# Shaping a minibinder against YedF

The surface in question lies on YedF, a sulfurtransferase-like selenium metabolism protein from Planctomycetota. It spans a helical face, neighbouring strands and a loop, and mixes nonpolar side chains with lysines and exposed backbone.

Target sequence: MKTIILLNQDQMGHGDQTLGQKILGTFLRKIIVIQDLDAILFYNTGTRLLDRSSALLGELSALEERGVELLPCGTCVEALGVDLAVGRLSDMDTIVRELERAEKVITL

Starting binder sequence, 76 residues: SMGLGLSEEDLEELIEILEYFKGQPPSFRDPDFLAMFFEAFIESEDDLEELAEMYSEDPEAALEFLEEELEEVRAS

A model of the two together, with the target as the first chain:
Amino acid sequence: MKTIILLNQDQMGHGDQTLGQKILGTFLRKIIVIQDLDAILFYNTGTRLLDRSSALLGELSALEERGVELLPCGTCVEALGVDLAVGRLSDMDTIVRELERAEKVITL
Amino acid sequence: SMGLGLSEEDLEELIEILEYFKGQPPSFRDPDFLAMFFEAFIESEDDLEELAEMYSEDPEAALEFLEEELEEVRAS
């Protein structure tokens, strides 16, 4: 089964960013054991998670080392001025195709 | 319905997260979302689905259940 995670913001939920990021970090550490995870797609402010200054680079780097593709939307990276430390540039067409082909999509 | 197999630390984290979800839009109480989220914590498919339904229907009751689990883990 093909599982894809879509991150459209740099925290889980709304409100307290510190808590929202802490919870996202916990989730990312826990999902490393999920065998079916193919890719994480990053859109909008979610692309900031891949920036050199991101607090979650350790978690994301570990997932990438396990073979999870980290695919930020290139338009978002450019528009927000993200300095990518991990992952590979993607685009909206690729993100839409991955979402269409996925058997399971988890949006955060 | 007892013994989710979670450590004290995992129970504390899960309770904190579910308290946070209570202050979020109703989609954070959707049972399908919760079941997918709980896959990261709970191995038993039956247990994770049961907790997801419980929280979806009555977040306070689900949190009380988890607090009782935490107390039992701390007491053993």
């Amino acid at each position: 089964m093909k599982t894809i995670i879509l991150l459209n913001q740099d925290q889980m939920g709304h409100g307290d960013q510190t808590l929202g990021q802490k919870i996202l970090g916990t989730f990312l550490r826990k999902i490393i054991v999920i065998q079916d995870l193919d890719a994480i797609l990053f859109y909008n402010t979610g692309t900031r998670l891949l920036d050199r200054s991101s607090a979650l680079l350790g978690e994301l780097s570990a997932l990438e080392e396990r073979g999870v593709e980290l695919l930020p939307c290139g338009t978002c990276v450019e528009a927000l001025g993200v300095d990518l430390a991990v992952g590979r540039l993607s685009d909206m067409d690729t993100i839409v195709r991955e979402l269409e082909r996925a058997e399971k999509v988890i949006t955060l | 319905s007892m013994g989710l197999g979670l450590s004290e630390e995992d129970l504390e984290e899960l309770i904190e997260i579910l308290e946070y979800f209570k202050g979020q839009p109703p989609s954070f109480r959707d049972p399908d979302f919760l079941a997918m989220f709980f896959e990261a914590f709970i191995e038993s498919e039956d247990d994770l689905e049961e907790l997801a339904e419980m929280y979806s229907e009555d977040p306070e009751a689900a949190l009380e259940f988890l607090e009782e689990e935490l107390e039992e883990v701390r007491a053993s």

All structures here are computed, so every effect on binding is a prediction, not a measurement. Each round changes the incumbent, the best binder so far. The first incumbent is the starting design, which has no reliable placement on the target.

## Round 1: F21E and F33L

Problem: What happens when binder Phe21 in helix 1 becomes glutamate and Phe33 in helix 2 becomes leucine?

Solution: The predicted effect is neutral, and the incumbent stays. Neither design docks convincingly, so the comparison says little about either phenylalanine.

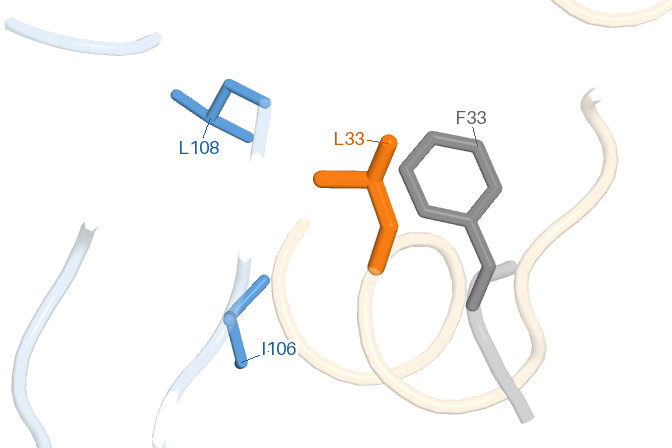
F33L near target Ile106 and Leu108, with the old side chain gray, the new one orange and target residues blue. Throughout, dashed lines are the polar contacts of just the one model drawn; a bond that most other predictions lack is treated as absent in the text.

## Round 2: E13Y

Problem: How does tyrosine compare with glutamate at binder position 13, in helix 1?

Solution: It is predicted to strengthen binding, and E13Y is carried forward. The binder now has a defined pose, with Tyr13 lying against target Lys22 and hydrogen bonding to that residue's backbone and to target Thr26. A ring tipped with a hydroxyl plausibly suits this mix of lysine hydrocarbon and polar groups.

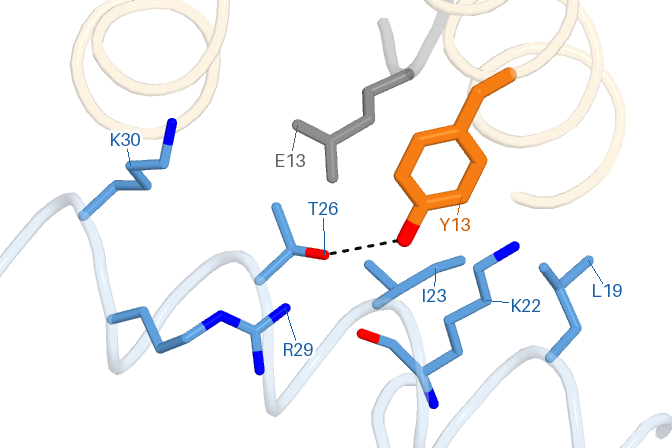
E13Y beside target Lys22, Ile23 and Thr26.

## Round 3: F28Y

Problem: What does adding a hydroxyl to the binder's loop residue Phe28 do?

Solution: Predicted binding is about the same, so the change is set aside. Tyr28 keeps the contact with target Met12, reaches Leu108 and hydrogen bonds to the Gly13 backbone. The new bond may only repay the cost of displacing water.

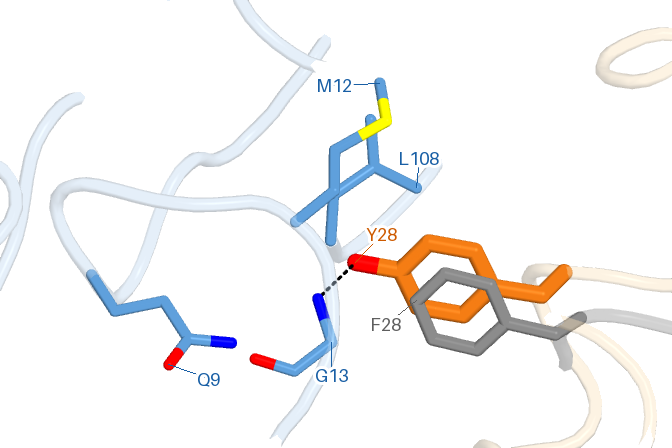
F28Y near target Met12, Gly13 and Leu108.

## Round 4: M36V and E39F

Problem: In binder helix 2, Met36 becomes valine and Glu39 phenylalanine. What follows?

Solution: The modelled interface deteriorates. Met36 had rested on target Phe27, Ile31 and Ile106, and Glu39 on target Ile34, but the variant cannot be placed reliably. Valine may lack methionine's reach, though either change could be responsible.

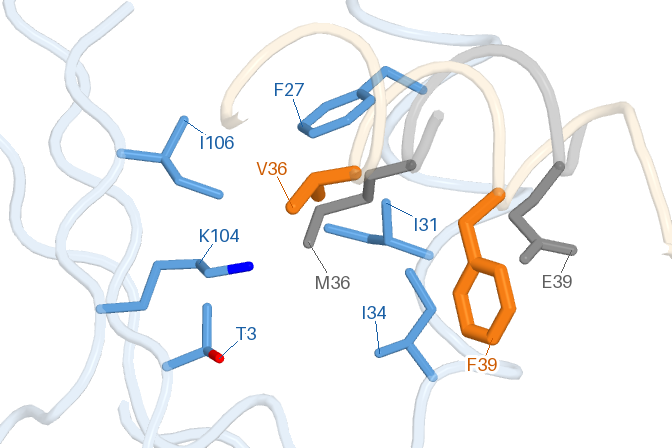
M36V and E39F near target Phe27, Ile31, Ile34 and Ile106.

## Round 5: F37V

Problem: What is the effect of valine in place of Phe37 in binder helix 2?

Solution: The predicted effect is strongly negative. The ring had lain against target Ile23 and Phe27, and without it no dependable pose emerges. Valine is also nonpolar, but probably too short to fill that space.

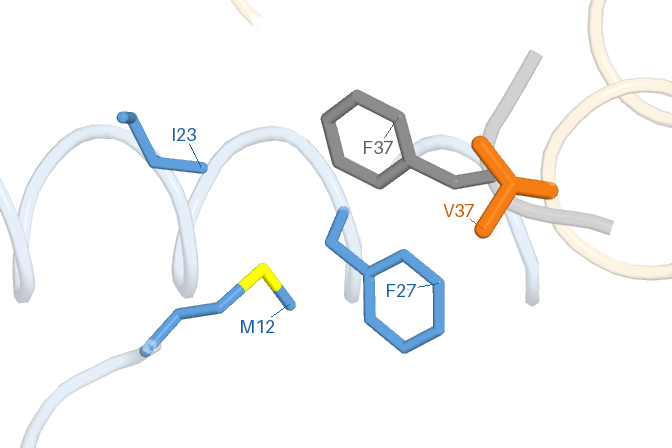
F37V facing target Met12, Ile23 and Phe27.

## Round 6: F28Y and E39R

Problem: How does the binder fare with tyrosine at loop position 28 plus arginine at position 39 of helix 2?

Solution: The modelled interface improves, and both changes join the incumbent. Tyr28 adds contacts with target Gly13 and Leu108, including the Gly13 backbone hydrogen bond. Arg39 only grazes target Ile34, where glutamate had packed. Since F28Y alone was neutral, arginine appears to contribute, by itself or with the tyrosine, but its contacts do not show how.

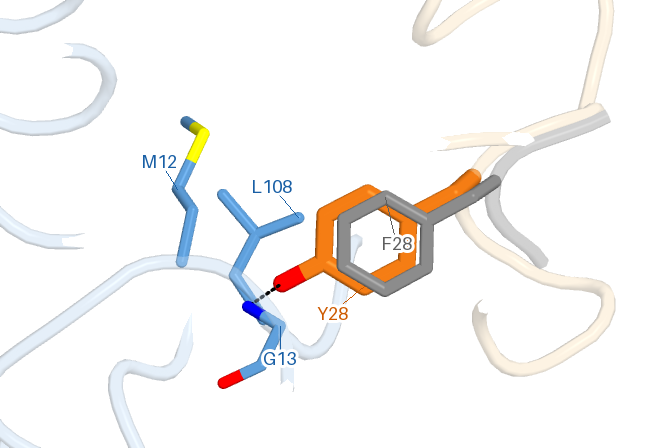
F28Y alongside target Met12, Gly13 and Leu108.

## Round 7: Y20Q, S27D and F37Y

Problem: The binder takes glutamine at 20 in helix 1, aspartate at 27 in the loop and tyrosine at 37 in helix 2. What results?

Solution: The trio is predicted to weaken binding greatly, and the pose becomes uncertain. Tyr20 had nestled among target Met12, Gly13, His14, Leu19, Gly20 and Ile23, hydrogen bonding to the Met12 and His14 backbone. Binder Ser27 had bonded to the backbone of target Thr107. Losing the Tyr20 ring or burying a hydroxyl at 37 could be costly, but no change is isolated.

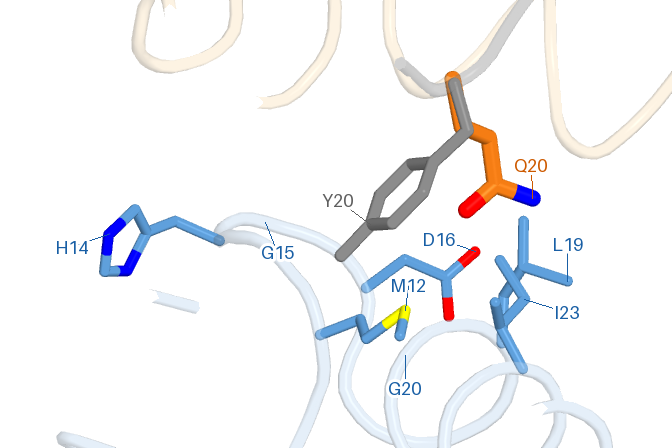
Y20Q, laid onto the earlier pose, near target Met12, His14, Leu19 and Ile23.

## Round 8: Y28Q and F37L

Problem: What if the binder's loop Tyr28 becomes glutamine while Phe37 becomes leucine?

Solution: The modelled interface deteriorates sharply, leaving no trustworthy pose. The pair removes one ring from target Met12, Gly13 and Leu108 and another from target Ile23 and Phe27. Lost nonpolar coverage is a likely cause, with each change's share unknown.

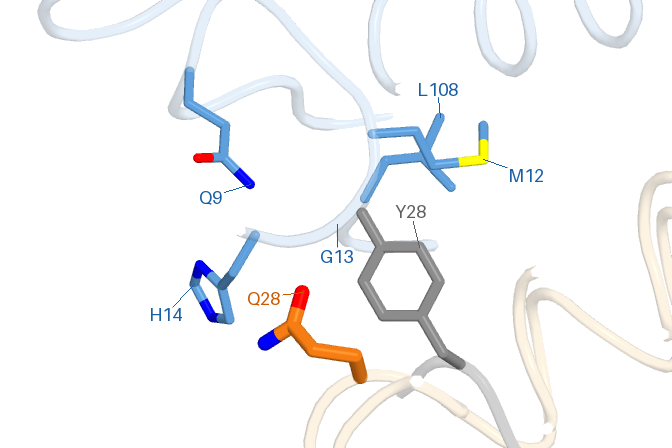
Y28Q near target Met12, Gly13 and Leu108.

## Round 9: Y13E, S27Q and F37L

Problem: What comes of returning binder position 13 to glutamate, with glutamine at 27 and leucine at 37?

Solution: The predicted effect is negative. Glu13 trades tyrosine's Lys22 packing and Thr26 hydrogen bond for salt bridges to target Arg29 and Lys30, while binder Asp10 and Glu16 pair with target Lys30 and Lys22. Gln27 keeps the bond to target Thr107. However, Leu37 reaches target Phe27 without Ile23, and binder Tyr20 loses its hold on target His14. The new charge pairs apparently cannot offset the losses.

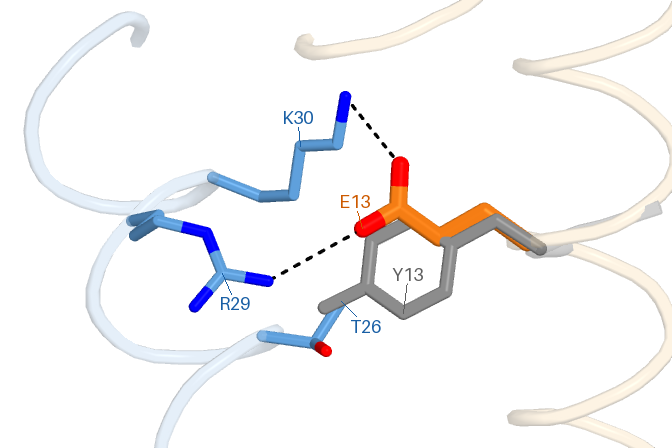
Y13E, with the old binder laid onto the new pose, near target Thr26, Arg29 and Lys30.

## Round 10: F21I

Problem: How does isoleucine perform in place of Phe21 in binder helix 1?

Solution: It is predicted to weaken binding severely. Phe21 had touched target Met12 and Ile23, and the variant has no settled placement. A shorter, branched side chain probably cannot span those residues as the flat ring does.

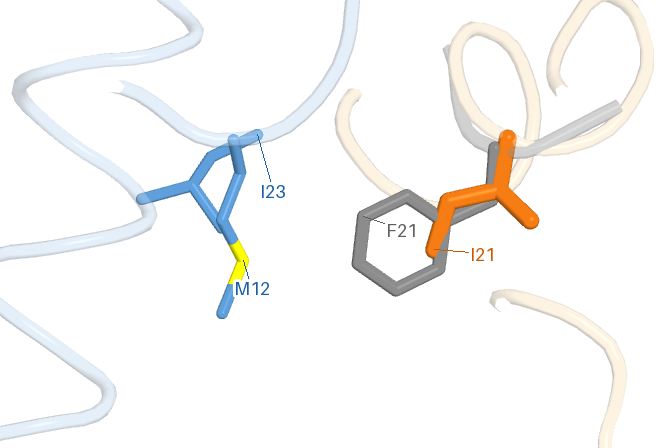
F21I, laid onto the earlier pose, beside target Met12 and Ile23.

## Round 11: R39P and A40G

Problem: What do proline at 39 and glycine at 40 do in binder helix 2?

Solution: The modelled interface deteriorates badly, and docking becomes unreliable. Arg39 had only brushed target Ile34, while Ala40 sat against target Lys30. The damage may come through the helix itself, since proline lacks a backbone hydrogen bond donor and glycine adds flexibility.

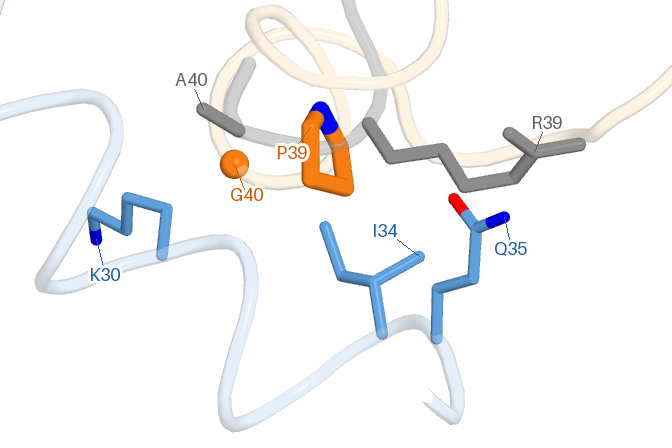
R39P and A40G, laid onto the earlier pose, near target Lys30 and Ile34.

## Round 12: S27N

Problem: What changes when the binder's loop Ser27 becomes asparagine?

Solution: Predicted binding holds level, and serine stays. Asn27 makes the same hydrogen bond to the backbone of target Thr107, so either small polar residue seems adequate. A salt bridge between binder Asp30 and target Lys104 disappears without evident cost.

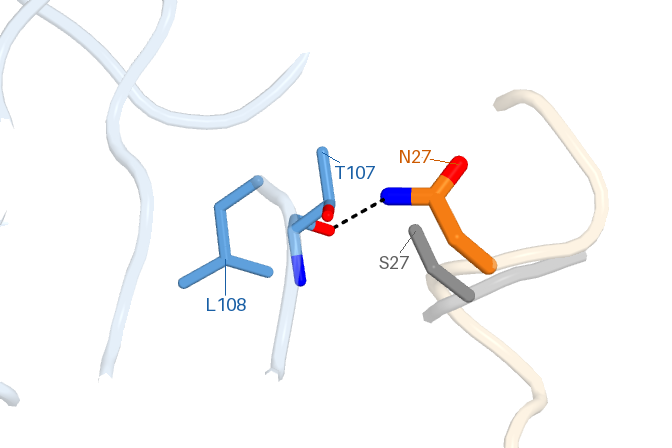
S27N beside target Thr107 and Leu108.

## Round 13: G23K, S27N and L48A

Problem: What if S27N comes with lysine at 23 in binder helix 1 and alanine at 48 in helix 3?

Solution: The predicted effect is positive, and all three enter the incumbent. Asn27 again bonds to target Thr107, and the binder's Asp30 bridge is again lost. Positions 23 and 48 have no lasting contact with the target before or after, so contacts do not explain the gain. Replacing glycine might steady helix 1, but that is untested.

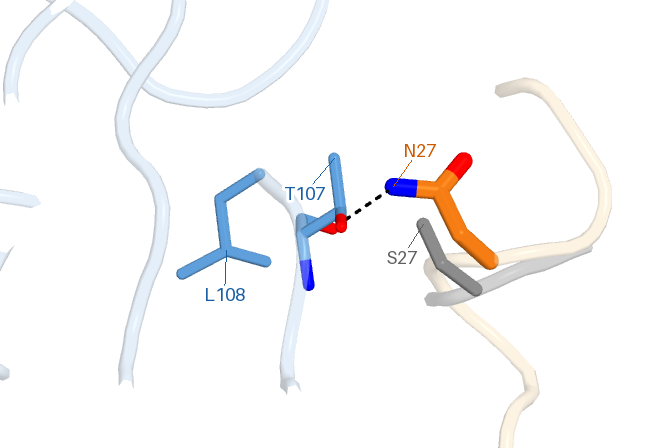
S27N with target Thr107 and Leu108.

## Round 14: M36F, F38K and A40G

Problem: Binder helix 2 receives phenylalanine at 36, lysine at 38 and glycine at 40. How does it fare?

Solution: These changes are predicted to weaken binding markedly, and no clear pose remains. Met36 had met target Phe27 and Ile106, and Ala40 target Lys30, while Phe38 had no consistent target partner. Crowding at 36, disturbed binder packing at 38 and a looser helix are all possible causes.

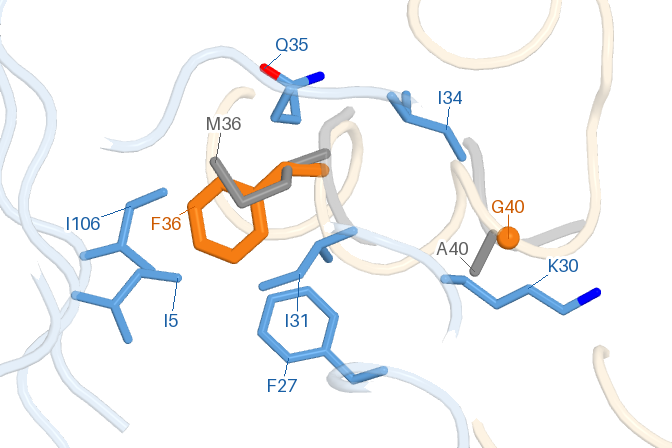
M36F and A40G, laid onto the earlier pose, near target Phe27, Lys30 and Ile106.

## Round 15: Y28F and F37A

Problem: What happens when binder Tyr28 reverts to phenylalanine and Phe37 becomes alanine?

Solution: A large negative effect is predicted. Phe28 loses target Leu108 and the Gly13 hydrogen bond. Ala37 scarcely reaches target Phe27 and leaves Met12 and Ile23, and binder Phe33 also slips off Met12. Earlier single changes point to position 37 as the likelier cause.

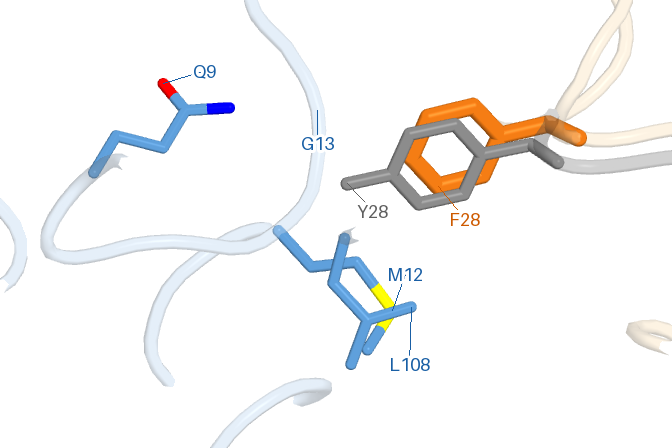
Y28F near target Met12, Gly13 and Leu108.

## Round 16: E68R

Problem: What does reversing the charge at position 68, in binder helix 4, do?

Solution: The modelled interface is essentially unchanged, and the incumbent stands. Neither side chain engages the target, which probably explains the indifference.

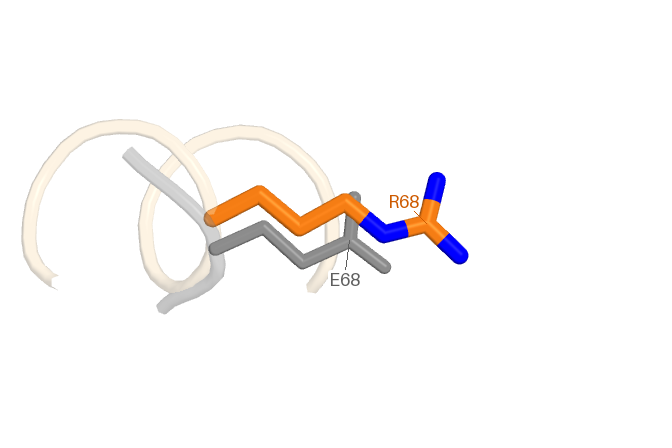
E68R, with no target residue close enough to draw.

## Round 17: N27M and D32S

Problem: How does the binder respond to methionine at loop position 27 and serine at 32 in helix 2?

Solution: The pair is predicted to weaken binding. Met27, whose side chain cannot donate a hydrogen bond, merely skims target Thr107 and Leu108. Ser32 gives up aspartate's salt bridge to target Lys104. Binder Tyr20 and Phe33 also lose some packing, although Ala40 gains a backbone hydrogen bond to target Lys30. The original polar links may help seat the neighbouring rings.

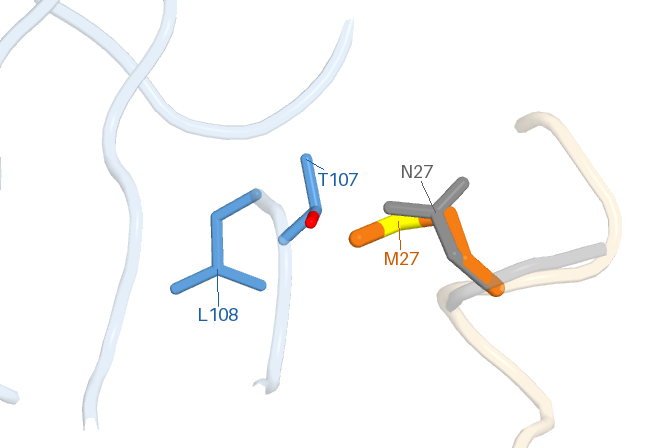
N27M beside target Thr107 and Leu108.

## Round 18: F37V

Problem: What does valine at binder position 37 do in the present incumbent?

Solution: The modelled interface deteriorates, though less drastically than in round 5. A pose survives, with Val37 touching target Phe27 but no longer Met12 or Ile23. Binder Met36 loses target Ile106, while Asp30 regains its bridge to target Lys104. The intervening changes may cushion the loss of the ring.

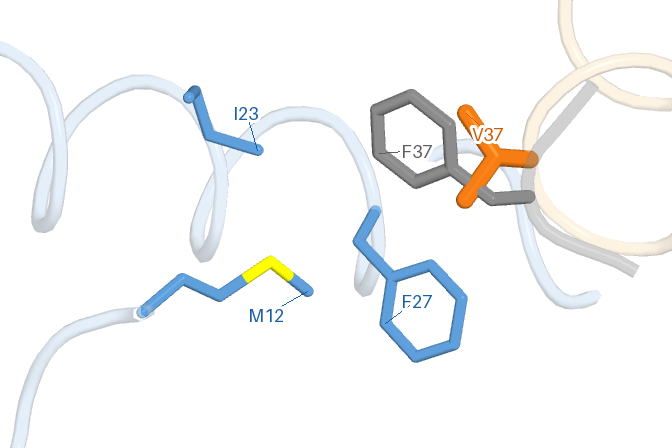
F37V near target Met12, Ile23 and Phe27.

## Round 19: F33L

Problem: What is the effect of changing only Phe33, in binder helix 2, to leucine?

Solution: The predicted effect is negative. Leu33 retains target Ile106 and Leu108 but loses Met12 and Phe27, suggesting that the ring bridges the target's strand, loop and helix. Round 1 probably hid this cost because there was no defined interface to disrupt.

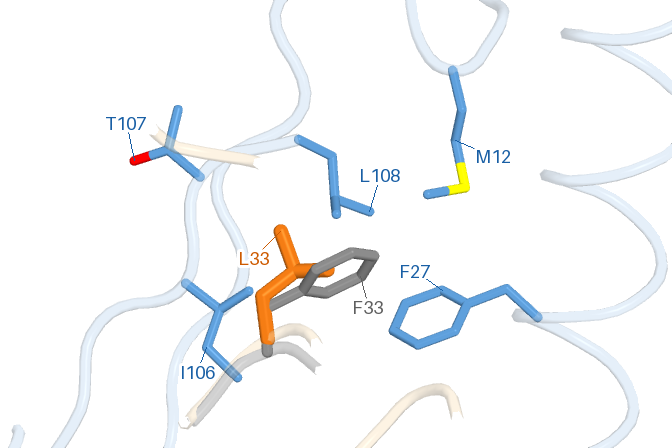
F33L among target Met12, Phe27, Ile106 and Leu108.

## What this target wants from a binder

The best design is the incumbent from round 13, carrying E13Y, G23K, S27N, F28Y, E39R and L48A. It is predicted to bind far better than the start, with a confidently modelled interface.

Final binder sequence: SMGLGLSEEDLEYLIEILEYFKKQPPNYRDPDFLAMFFRAFIESEDDAEELAEMYSEDPEAALEFLEEELEEVRAS

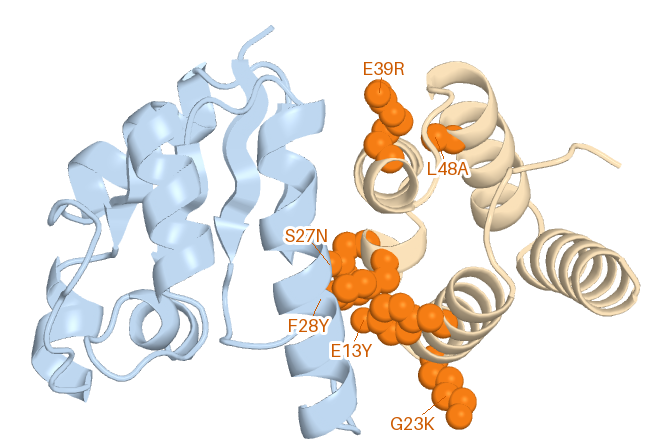
The final complex, with the target pale blue, the binder pale orange and side chains that differ from the start as orange spheres.

The predictions favor an aromatic core over target Met12, Ile23, Phe27, Ile106 and Leu108. Binder Phe21, Phe33 and Phe37 have the clearest support, since a smaller aliphatic residue at any one of them weakens predicted binding in a docked design. Binder Met36 borders this core, though it was only changed in combination.

Around the core, the models favor tyrosines that both pack and hydrogen bond. Binder Tyr13, against target Lys22 and Thr26, helps on its own. Binder Tyr20 and Tyr28 engage the target loop from Met12 to His14, but Tyr20 was never tested singly and Tyr28 alone was neutral. Along the target strand, the favored arrangement is a hydrogen bonding residue such as serine or asparagine at binder position 27, with Asp32 facing target Lys104.

The predictions argue against shrinking the core rings, placing proline or glycine in helix 2, or trading packing for extra salt bridges, although the last two lessons rest on combined changes.